Design review of an antibody Fv against an NHLP leader peptide family natural product

The target was an NHLP leader peptide family natural product, with this sequence: MKNKRKEELNGKWKQVATKAVTDDDFRKKLAKNPLTVMKEFELELPEGIEARLEAGYEIKLFTQPEASEELQEEVKWWKIRVDMIREFGQDDKVEAGTIAAPETEEGV

The starting Fv, numbered sequentially along each chain, was: VH: QVQLVQSGAEVKKPGSSVKVSCKASGGSDYYYRLSWVRQAPGQGLEWMGGIIPIFEVANYAQKFQGRVTITADESTSTAYMELSSLRSEDTAVYYCARQYFRRGKIRGIWGQGTMVTVSS VL: DIQMTQSPSTLSASVGDRVTITCRASRDIKRRLAWYQQKPGKAPKLLIYLADILESGVPSRFSGSGSGTEFTLTISSLQPDDFATYYCQQEDRFGTYTFGGGTKVEIK

Predicted complex (target, then binder):
């Protein structure tokens, strides 16, 4: 569950993140289509996590309420990274305030 | 409100290494970059490197590449900066700083500074 | 790494003066520039980010302008609390940061 799956996710994420830090064009491409670009790094949403476009082209990620605790934890992993991608990939004139912080502030 | 508390002052010999810690108290926001910035006596600010903990990717100023390592431990809310092969010109106050990116606002928070003295 | 050239290195002024400090980047950094104030024995304090947005609690006499390679910090009417050293910083959120050499604002 968390150890092996998390290691797999983090390994693929590190490739995405490393390129995003060093390549401005890639960072902007990633922000426009995060799930599509992450898929190019074999980083795909697992079965049971759904994606929905909402107003303003925001991506909402969610699971069924009855999804396993493991899957509910994984959707948080994805939400945080998708939000960070969008925050840091936008033009300087598009304020970071167009990307809402996830509800993980109290997740201690 | 988040406070950044750094480890205490250190006196080191040339050729050794120093590891400075920066612990956050309060807050659990993920949306920040942590940087290490130093200031030699009477001199300006010098950015050494930074890490975005959620990305687990550090990058470094060219001057320090190969001598500095920046890490973060999410479980203890603590970041570390290790500087190796110390020289007398590394004598400085070392600051950690968080730049938070939340709901379009940026908020800067600095640690109190850690004096590192390198002398023979 | 981007070079940041800040001028003047020292500036003498009287209370009530309009003070202007400039910062030049070695290449186009768009609006990715911050201004900091530092007083002796204290950590720096963020004044302005994204070239022209005031940090919360910063007096309105401070303003920033510029984009690309040329940036300006202006204090419209210098107050006694403003005698300090000011630094610009290039801030690519994912890339390297670079501080300017600083400008010490001294009482005339």
């Amino acid at each position: 569950m968390k150890n092996k799956r998390k290691e797999e996710l983090n390994g693929k994420w590190k490739q995405v993140a490393t390129k995003a830090v060093t390549d401005d064009d890639f960072r902007k491409k990633l922000a426009k289509n995060p799930l599509t670009v992450m898929k190019e790094f074999e980083l795909e949403l697992p079965e049971g996590i759904e994606a929905r476009l909402e107003a303003g082209y925001e991506i909402k990620l969610f699971t069924q309420p009855e999804a396993s605790e493991e899957l509910q934890e994984e959707v948080k992993w994805w939400k945080i990274r998708v939000d960070m991608i969008r925050e840091f990939g936008q033009d300087d004139k598009v304020e970071a305030g167009t990307i809402a912080a996830p509800e993980t502030e109290e997740g201690v | 409100q988040v406070q950044l508390v750094q480890s205490g002052a250190e006196v080191k010999k040339p050729g050794s290494s120093v590891k400075v810690s920066c612990k956050a108290s309060g807050g659990s926001d993920y949306y920040y970059r942590l940087s290490w910035v130093r200031q030699a006596p009477g001199q300006g600010l010098e950015w050494m490197g930074g890490i975005i903990p959620i990305f687990e990717v550090a990058n470094y100023a060219q001057k320090f590449q190969g001598r500095v390592t920046i890490t973060a431990d999410e479980s203890t809310s603590t970041a570390y900066m290790e500087l190796s092969s110390l020289r007398s010109e590394d004598t400085a106050v070392y600051y950690c700083a968080r730049q938070y990116f939340r709901r379009g606002k940026i908020r800067g928070i600095w640690g109190q500074g850690t004096m590192v003295t390198v002398s023979s | 790494d981007i070079q940041m050239t800040q001028s003047p290195s020292t500036l003498s002024a009287s209370v009530g003066d309009r003070v202007t400090i400039t910062c030049r980047a070695s290449r186009d950094i768009k609006r990715r520039l911050a201004w900091y104030q530092q007083k002796p024995g204290k950590a720096p304090k963020l004044l302005i980010y994204l070239a022209d947005i005031l940090e919360s609690g910063v007096p309105s006499r401070f303003s920033g302008s510029g984009s690309g390679t040329e940036f300006t910090l202006t204090i419209s009417s210098l107050q006694p609390d403003d005698f300090a050293t000011y630094y610009c910083q290039q801030e690519d959120r994912f890339g390297t940061y670079t501080f300017g050499g600083g400008t010490k604002v001294e009482i005339k």

All structures and binding effects described here were predicted by computation, and none was measured in a laboratory.

The heavy Y30→H variant looked like neither a better nor a worse predicted binder than the starting design, which remained the incumbent. In CDR-H1, the tyrosine had packed against I80 on a target helix. The smaller histidine only grazed target M84, and the pose shifted. The tie suggested that this contact with I80 contributed little in the starting design.

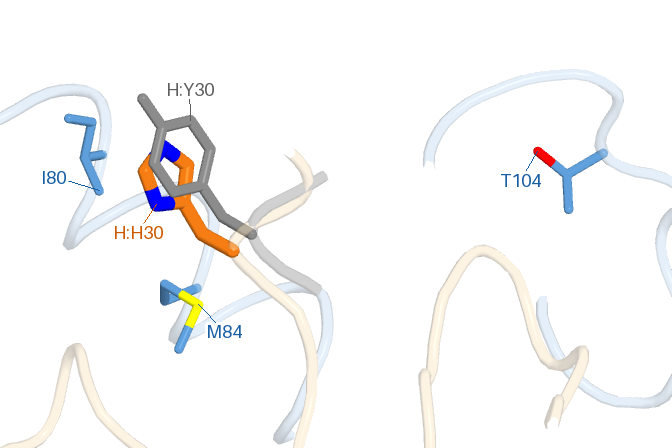
Heavy Y30→H, with the old side chain in gray, the new one in orange, and target I80, M84 and T104 in blue. These views use one predicted model apiece and draw its polar contacts as dashes; the text counts only contacts that most of the models share.

Against the incumbent, heavy K105→R/light R32→K likely tied on predicted binding. Heavy position 105, in CDR-H3, had no stable contact with either side chain. Light R32, in CDR-L1, had lain against target D92 and formed a salt bridge with it, whereas the lysine only skimmed target D91 and D92 in a shifted pose. The positive charge remained near those acids, and the bridge itself appeared dispensable.

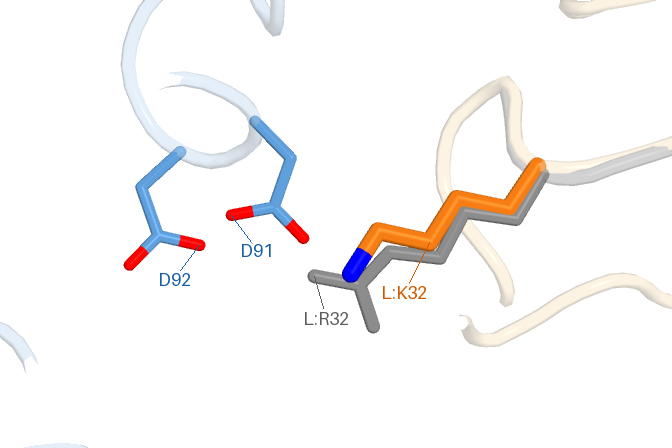
Light R32→K beside target D91 and D92, with the old binder laid onto the new pose.

With heavy Y30→Q/heavy R102→A, affinity for the target was predicted to fall. Glutamine kept only a trace of the tyrosine's packing against target I80. Heavy R102, in CDR-H3, had held no stable contact, and the alanine just reached target E87. Lost aromatic packing or lost positive charge near an acidic surface could have been responsible, but the pair did not separate the two.

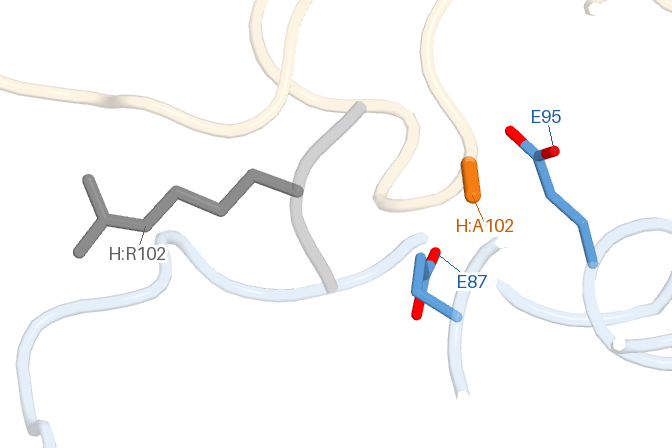
Heavy R102→A with target E87 and E95, the old binder superimposed on the new pose.

The computed verdict on heavy Y31→W/light L50→Q was that it destabilized binding. In CDR-H1, tryptophan rested on target D83 and M84 as tyrosine had, so the larger ring found no new partner. In CDR-L2, the glutamine exchanged leucine's marginal contact with target D92 for packing against target I99. The pose moved, and heavy R103 came to lie on target Q90. These contacts offered no clear explanation for the loss.

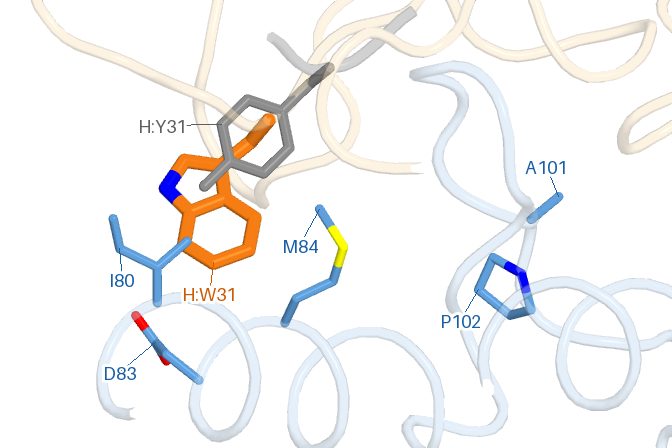
Heavy Y31→W among target I80, D83, M84, A101 and P102.

The modelled interaction between the target and the light R32→W variant was essentially unaffected. Tryptophan still packed against target D92, with a hydrogen bond replacing the salt bridge. As the pose adjusted, light R93 lost its hydrogen bond to the backbone of target E87, while heavy R103 gained a backbone hydrogen bond with that residue. Light position 32 therefore did not seem to require a charge.

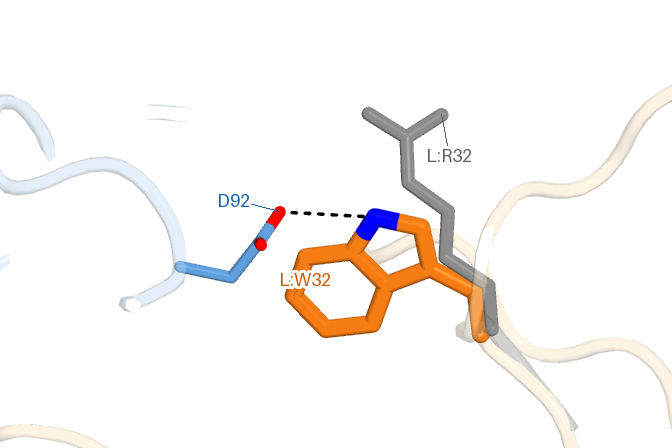
Light R32→W next to target D92, with the old binder overlaid on the new pose.

According to the prediction, heavy Y31→I/heavy E56→N probably lowered affinity by a large margin. Heavy Y31 had covered target D83 and M84, while heavy E56, in CDR-H2, had only brushed target K14. The variant could not be placed reliably on the target, so its contacts could not be read. A branched isoleucine may have been a poor substitute for a flat, polar ring, though the removal of the acid could also have mattered.

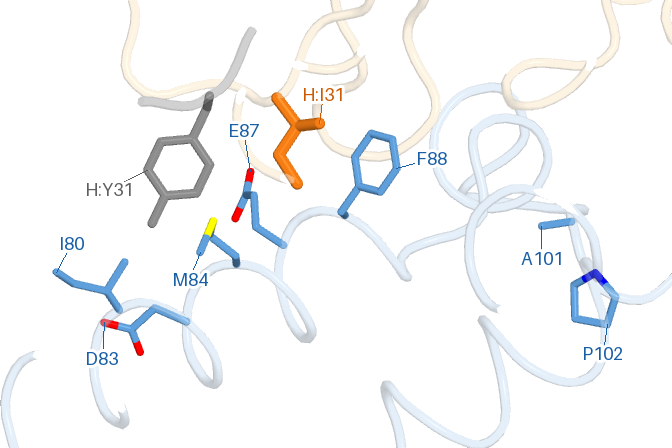
Heavy Y31→I with target residues including I80, D83, M84 and E87.

The heavy E56→D/heavy R102→E variant looked like a worse predicted binder than the incumbent. The aspartate turned a faint contact with target K14 into a salt bridge, while the glutamate, replacing an unengaged arginine, came just within reach of target E87. In the shifted pose, heavy Y31 gained a hydrogen bond to target E87 and light R93 a salt bridge to target D91, but heavy Y30 and light R32 lost their packing against target I80 and D92, respectively. That lost packing, or an acid placed beside an acid, may have outweighed the new polar contacts.

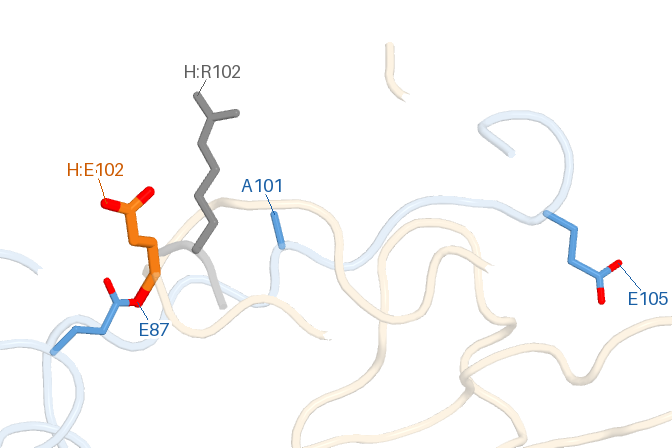
Heavy R102→E with target E87, A101 and E105.

Set against the incumbent, heavy I54→V likely drew level on computed binding. This CDR-H2 residue kept its backbone hydrogen bond with target W13 and its packing against target I80 and M84. The pose shifted, and valine, one carbon smaller, no longer packed against target R81. A small branched hydrophobe appeared to be sufficient here.

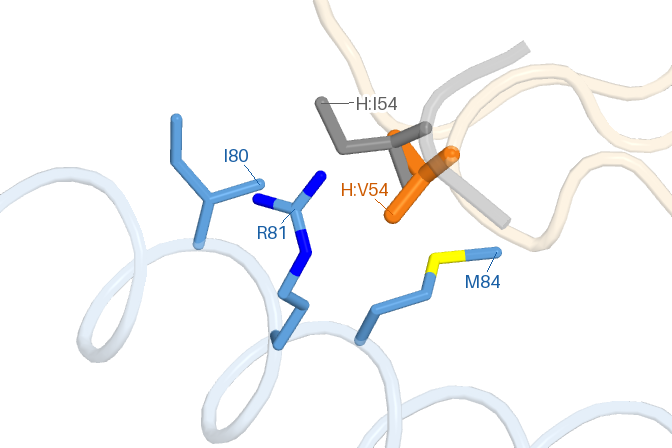
Heavy I54→V against target I80, R81 and M84.

When the binder carried heavy S28→F, its affinity was expected to hold steady. The CDR-H1 serine had lightly touched target T104 and E105, and the phenylalanine found no lasting partner, perhaps because this largely acidic end of the target offered little to a nonpolar ring. Heavy R102 gained packing and a salt bridge with target E87 as the pose moved, without net benefit. The starting design was still the incumbent.

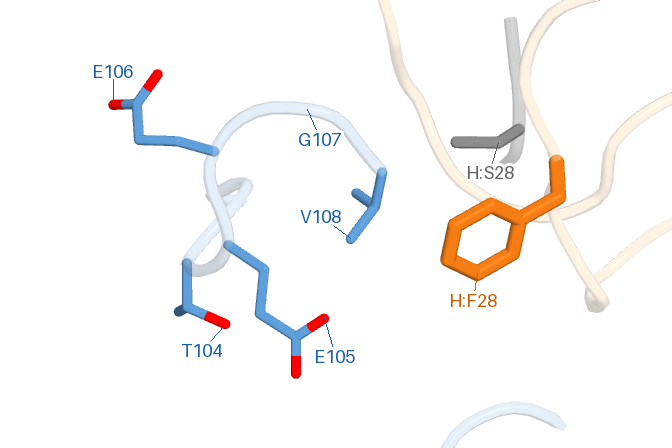
Heavy S28→F alongside target residues T104 through V108.

For light K30→S/light F94→G, the computed verdict was a large stabilization of binding, and both edits were carried forward in a new incumbent. Light K30, in CDR-L1, had sat close to the like charge of target K28; the neutral serine merely grazed target D92. Light F94, in CDR-L3, had packed against target V21, R27 and F88, while glycine kept only slight contact with V21 and F88.

The pose shifted, bringing heavy Y31 against target E87. Light R93 gained a hydrogen bond to the backbone of target F88, although it also approached the like charge of target R27. Relief of the lysine repulsion may have helped, and removing a bulky ring may have let the Fv settle more favorably. Neither edit was tried alone, so the gain could be assigned only to the pair.

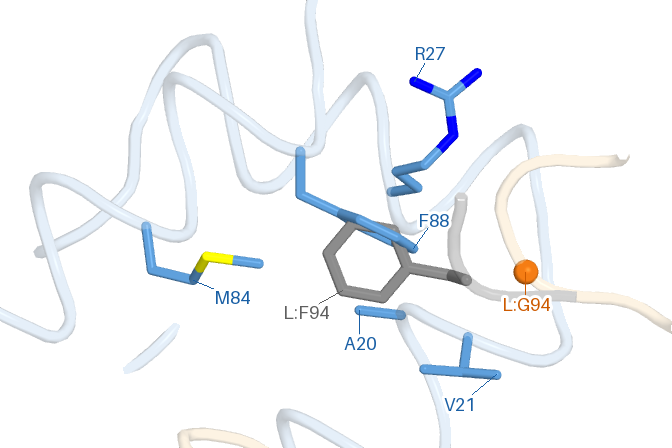
Light F94→G with target A20, V21, R27, M84 and F88.

The predicted interaction between the target and the light G95→R variant was about the same as the new incumbent's. The CDR-L3 glycine had made no consistent contact, and the arginine only brushed target D24 in a shifted pose. The charges were complementary, but no salt bridge appeared, and the edit was not kept.

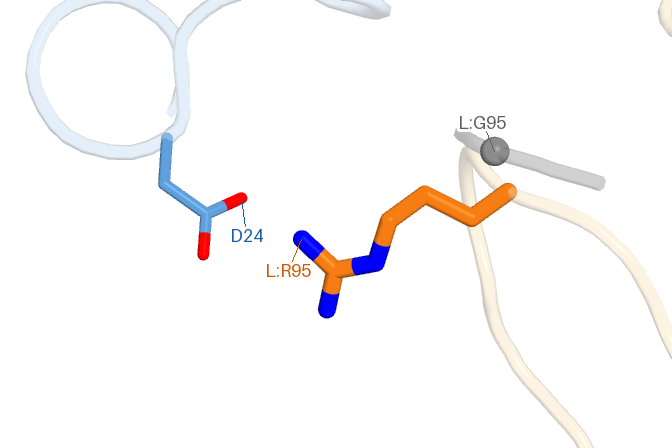
Light G95→R near target D24.

Per the model, heavy Y31→H probably boosted affinity for the target, and this variant became the incumbent. The tyrosine had by then been hydrogen bonded to target D83 and packed against target D83, M84 and E87. Histidine preserved the hydrogen bond and the packing against M84 and E87. With the accompanying shift in pose, neighboring heavy Y30 gained its own hydrogen bond to target D83 and settled against target M84. The smaller polar ring plausibly did the same job while leaving its neighbor room to engage.

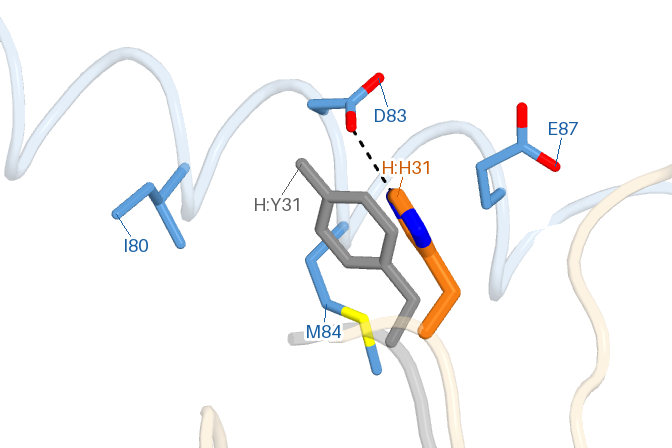
Heavy Y31→H beside target I80, D83, M84 and E87.

The heavy R103→Y/light R31→K variant looked, in prediction, like a weaker binder than this incumbent. Heavy R103, in CDR-H3, had formed a salt bridge with target E87, and light R31, in CDR-L1, had lain along target K93. Neither replacement held a contact in the altered pose. Tyrosine's inability to form the salt bridge was a plausible cause, but the lost light chain packing may have shared in the cost.

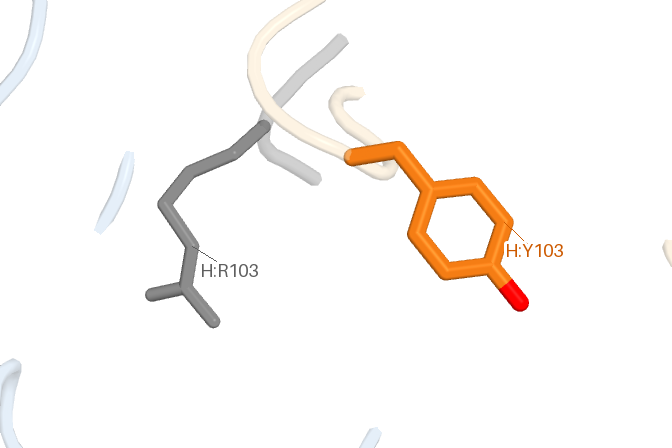
Heavy R103→Y, with the old binder laid onto the new pose and no target residue close enough to draw.

Heavy K105→R on its own likely tied with the incumbent on predicted binding. As in the earlier paired variant, neither side chain engaged the target, consistent with a position that tolerated a conservative swap. Light R32 came near the like charge of target R27 without an evident penalty. The lysine was retained.

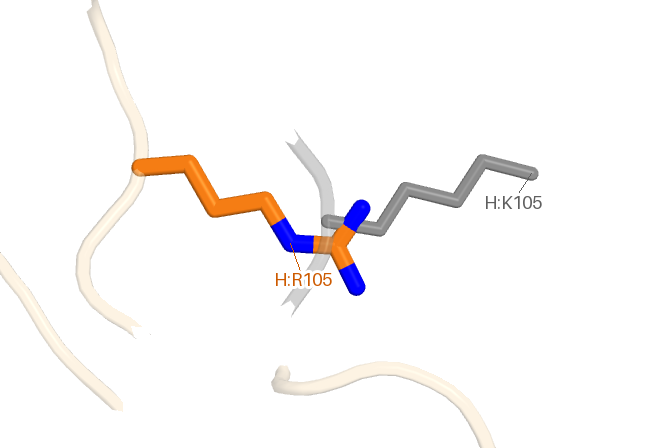
Heavy K105→R, with the old binder superimposed on the new pose and no target residue within drawing range.

With heavy F55→M in the binder, affinity was predicted to fall sharply. The CDR-H2 phenylalanine had packed against target W13, A17, V21, M84 and F88, a hydrophobic patch spanning two helical stretches. Methionine touched the same residues, but the pose shifted, heavy Y30 lost its packing against target M84, and light L50 picked up target A96. The unchanged partners at heavy position 55 did not explain so large a loss. A rigid, flat ring probably filled the patch in a way that a flexible chain could not.

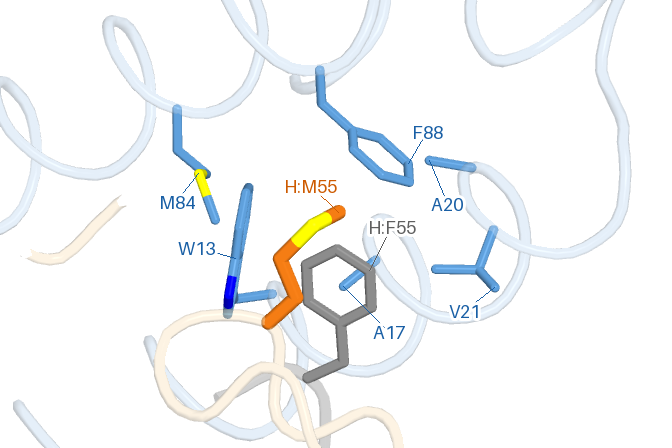
Heavy F55→M among target W13, A17, A20, V21, M84 and F88.

The modelled verdict on light I53→R/light G95→R was that it destabilized binding. Light position 53, in CDR-L2, had no stable contact before or after. In the shifted pose, light R95 lay against target V21 and T22, where glycine had been unengaged. Since light G95→R alone had been neutral on an earlier incumbent, the loss could have come from light I53→R, from the combination, or from a charged side chain now lying against an uncharged surface.

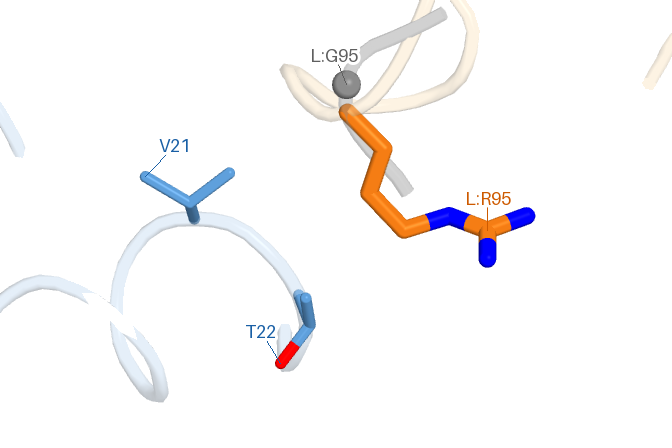
Light G95→R with target V21 and T22, the old binder overlaid on the new pose.

The best design overall carried heavy Y31→H/light K30→S/light F94→G. It was predicted to bind far better than the starting design, and its interface was modelled with confidence.

Its sequence was: VH: QVQLVQSGAEVKKPGSSVKVSCKASGGSDYHYRLSWVRQAPGQGLEWMGGIIPIFEVANYAQKFQGRVTITADESTSTAYMELSSLRSEDTAVYYCARQYFRRGKIRGIWGQGTMVTVSS VL: DIQMTQSPSTLSASVGDRVTITCRASRDISRRLAWYQQKPGKAPKLLIYLADILESGVPSRFSGSGSGTEFTLTISSLQPDDFATYYCQQEDRGGTYTFGGGTKVEIK

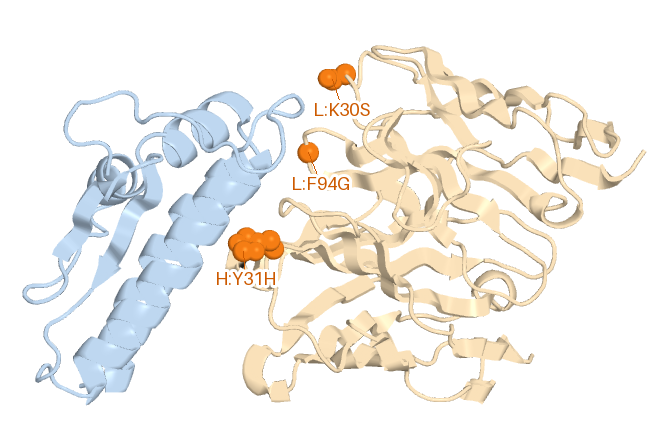
The whole final complex, with the target in pale blue, the binder in pale orange, and the side chains that differ from the start as orange spheres.

Taken together, the predictions favored a binder that covered the target's hydrophobic helical surface at W13, A17, V21, I80, M84 and F88. An aromatic ring at heavy F55 was the clearest preference, with heavy I52, I54, V57 and F101 supplying the surrounding nonpolar packing and valine tolerated at heavy position 54. Along the acidic edge of that surface, they favored polar rings at heavy Y30 and H31, both hydrogen bonded to target D83, with histidine preferred over tyrosine at heavy position 31. They also favored keeping heavy R102 and R103 beside target E87, although every variant that removed one carried a second edit.

On the light chain, the predictions favored small, neutral residues at positions 30 and 94, taken as a pair. Light R31 and R32 met the target loop at K93 and D92, and light position 32 also accepted lysine or tryptophan in the starting design. The edit most clearly to avoid was methionine at heavy position 55. With the weaker evidence of paired edits, the predictions also argued against tryptophan or isoleucine at heavy position 31, an acid facing target E87, and arginines added together at light positions 53 and 95.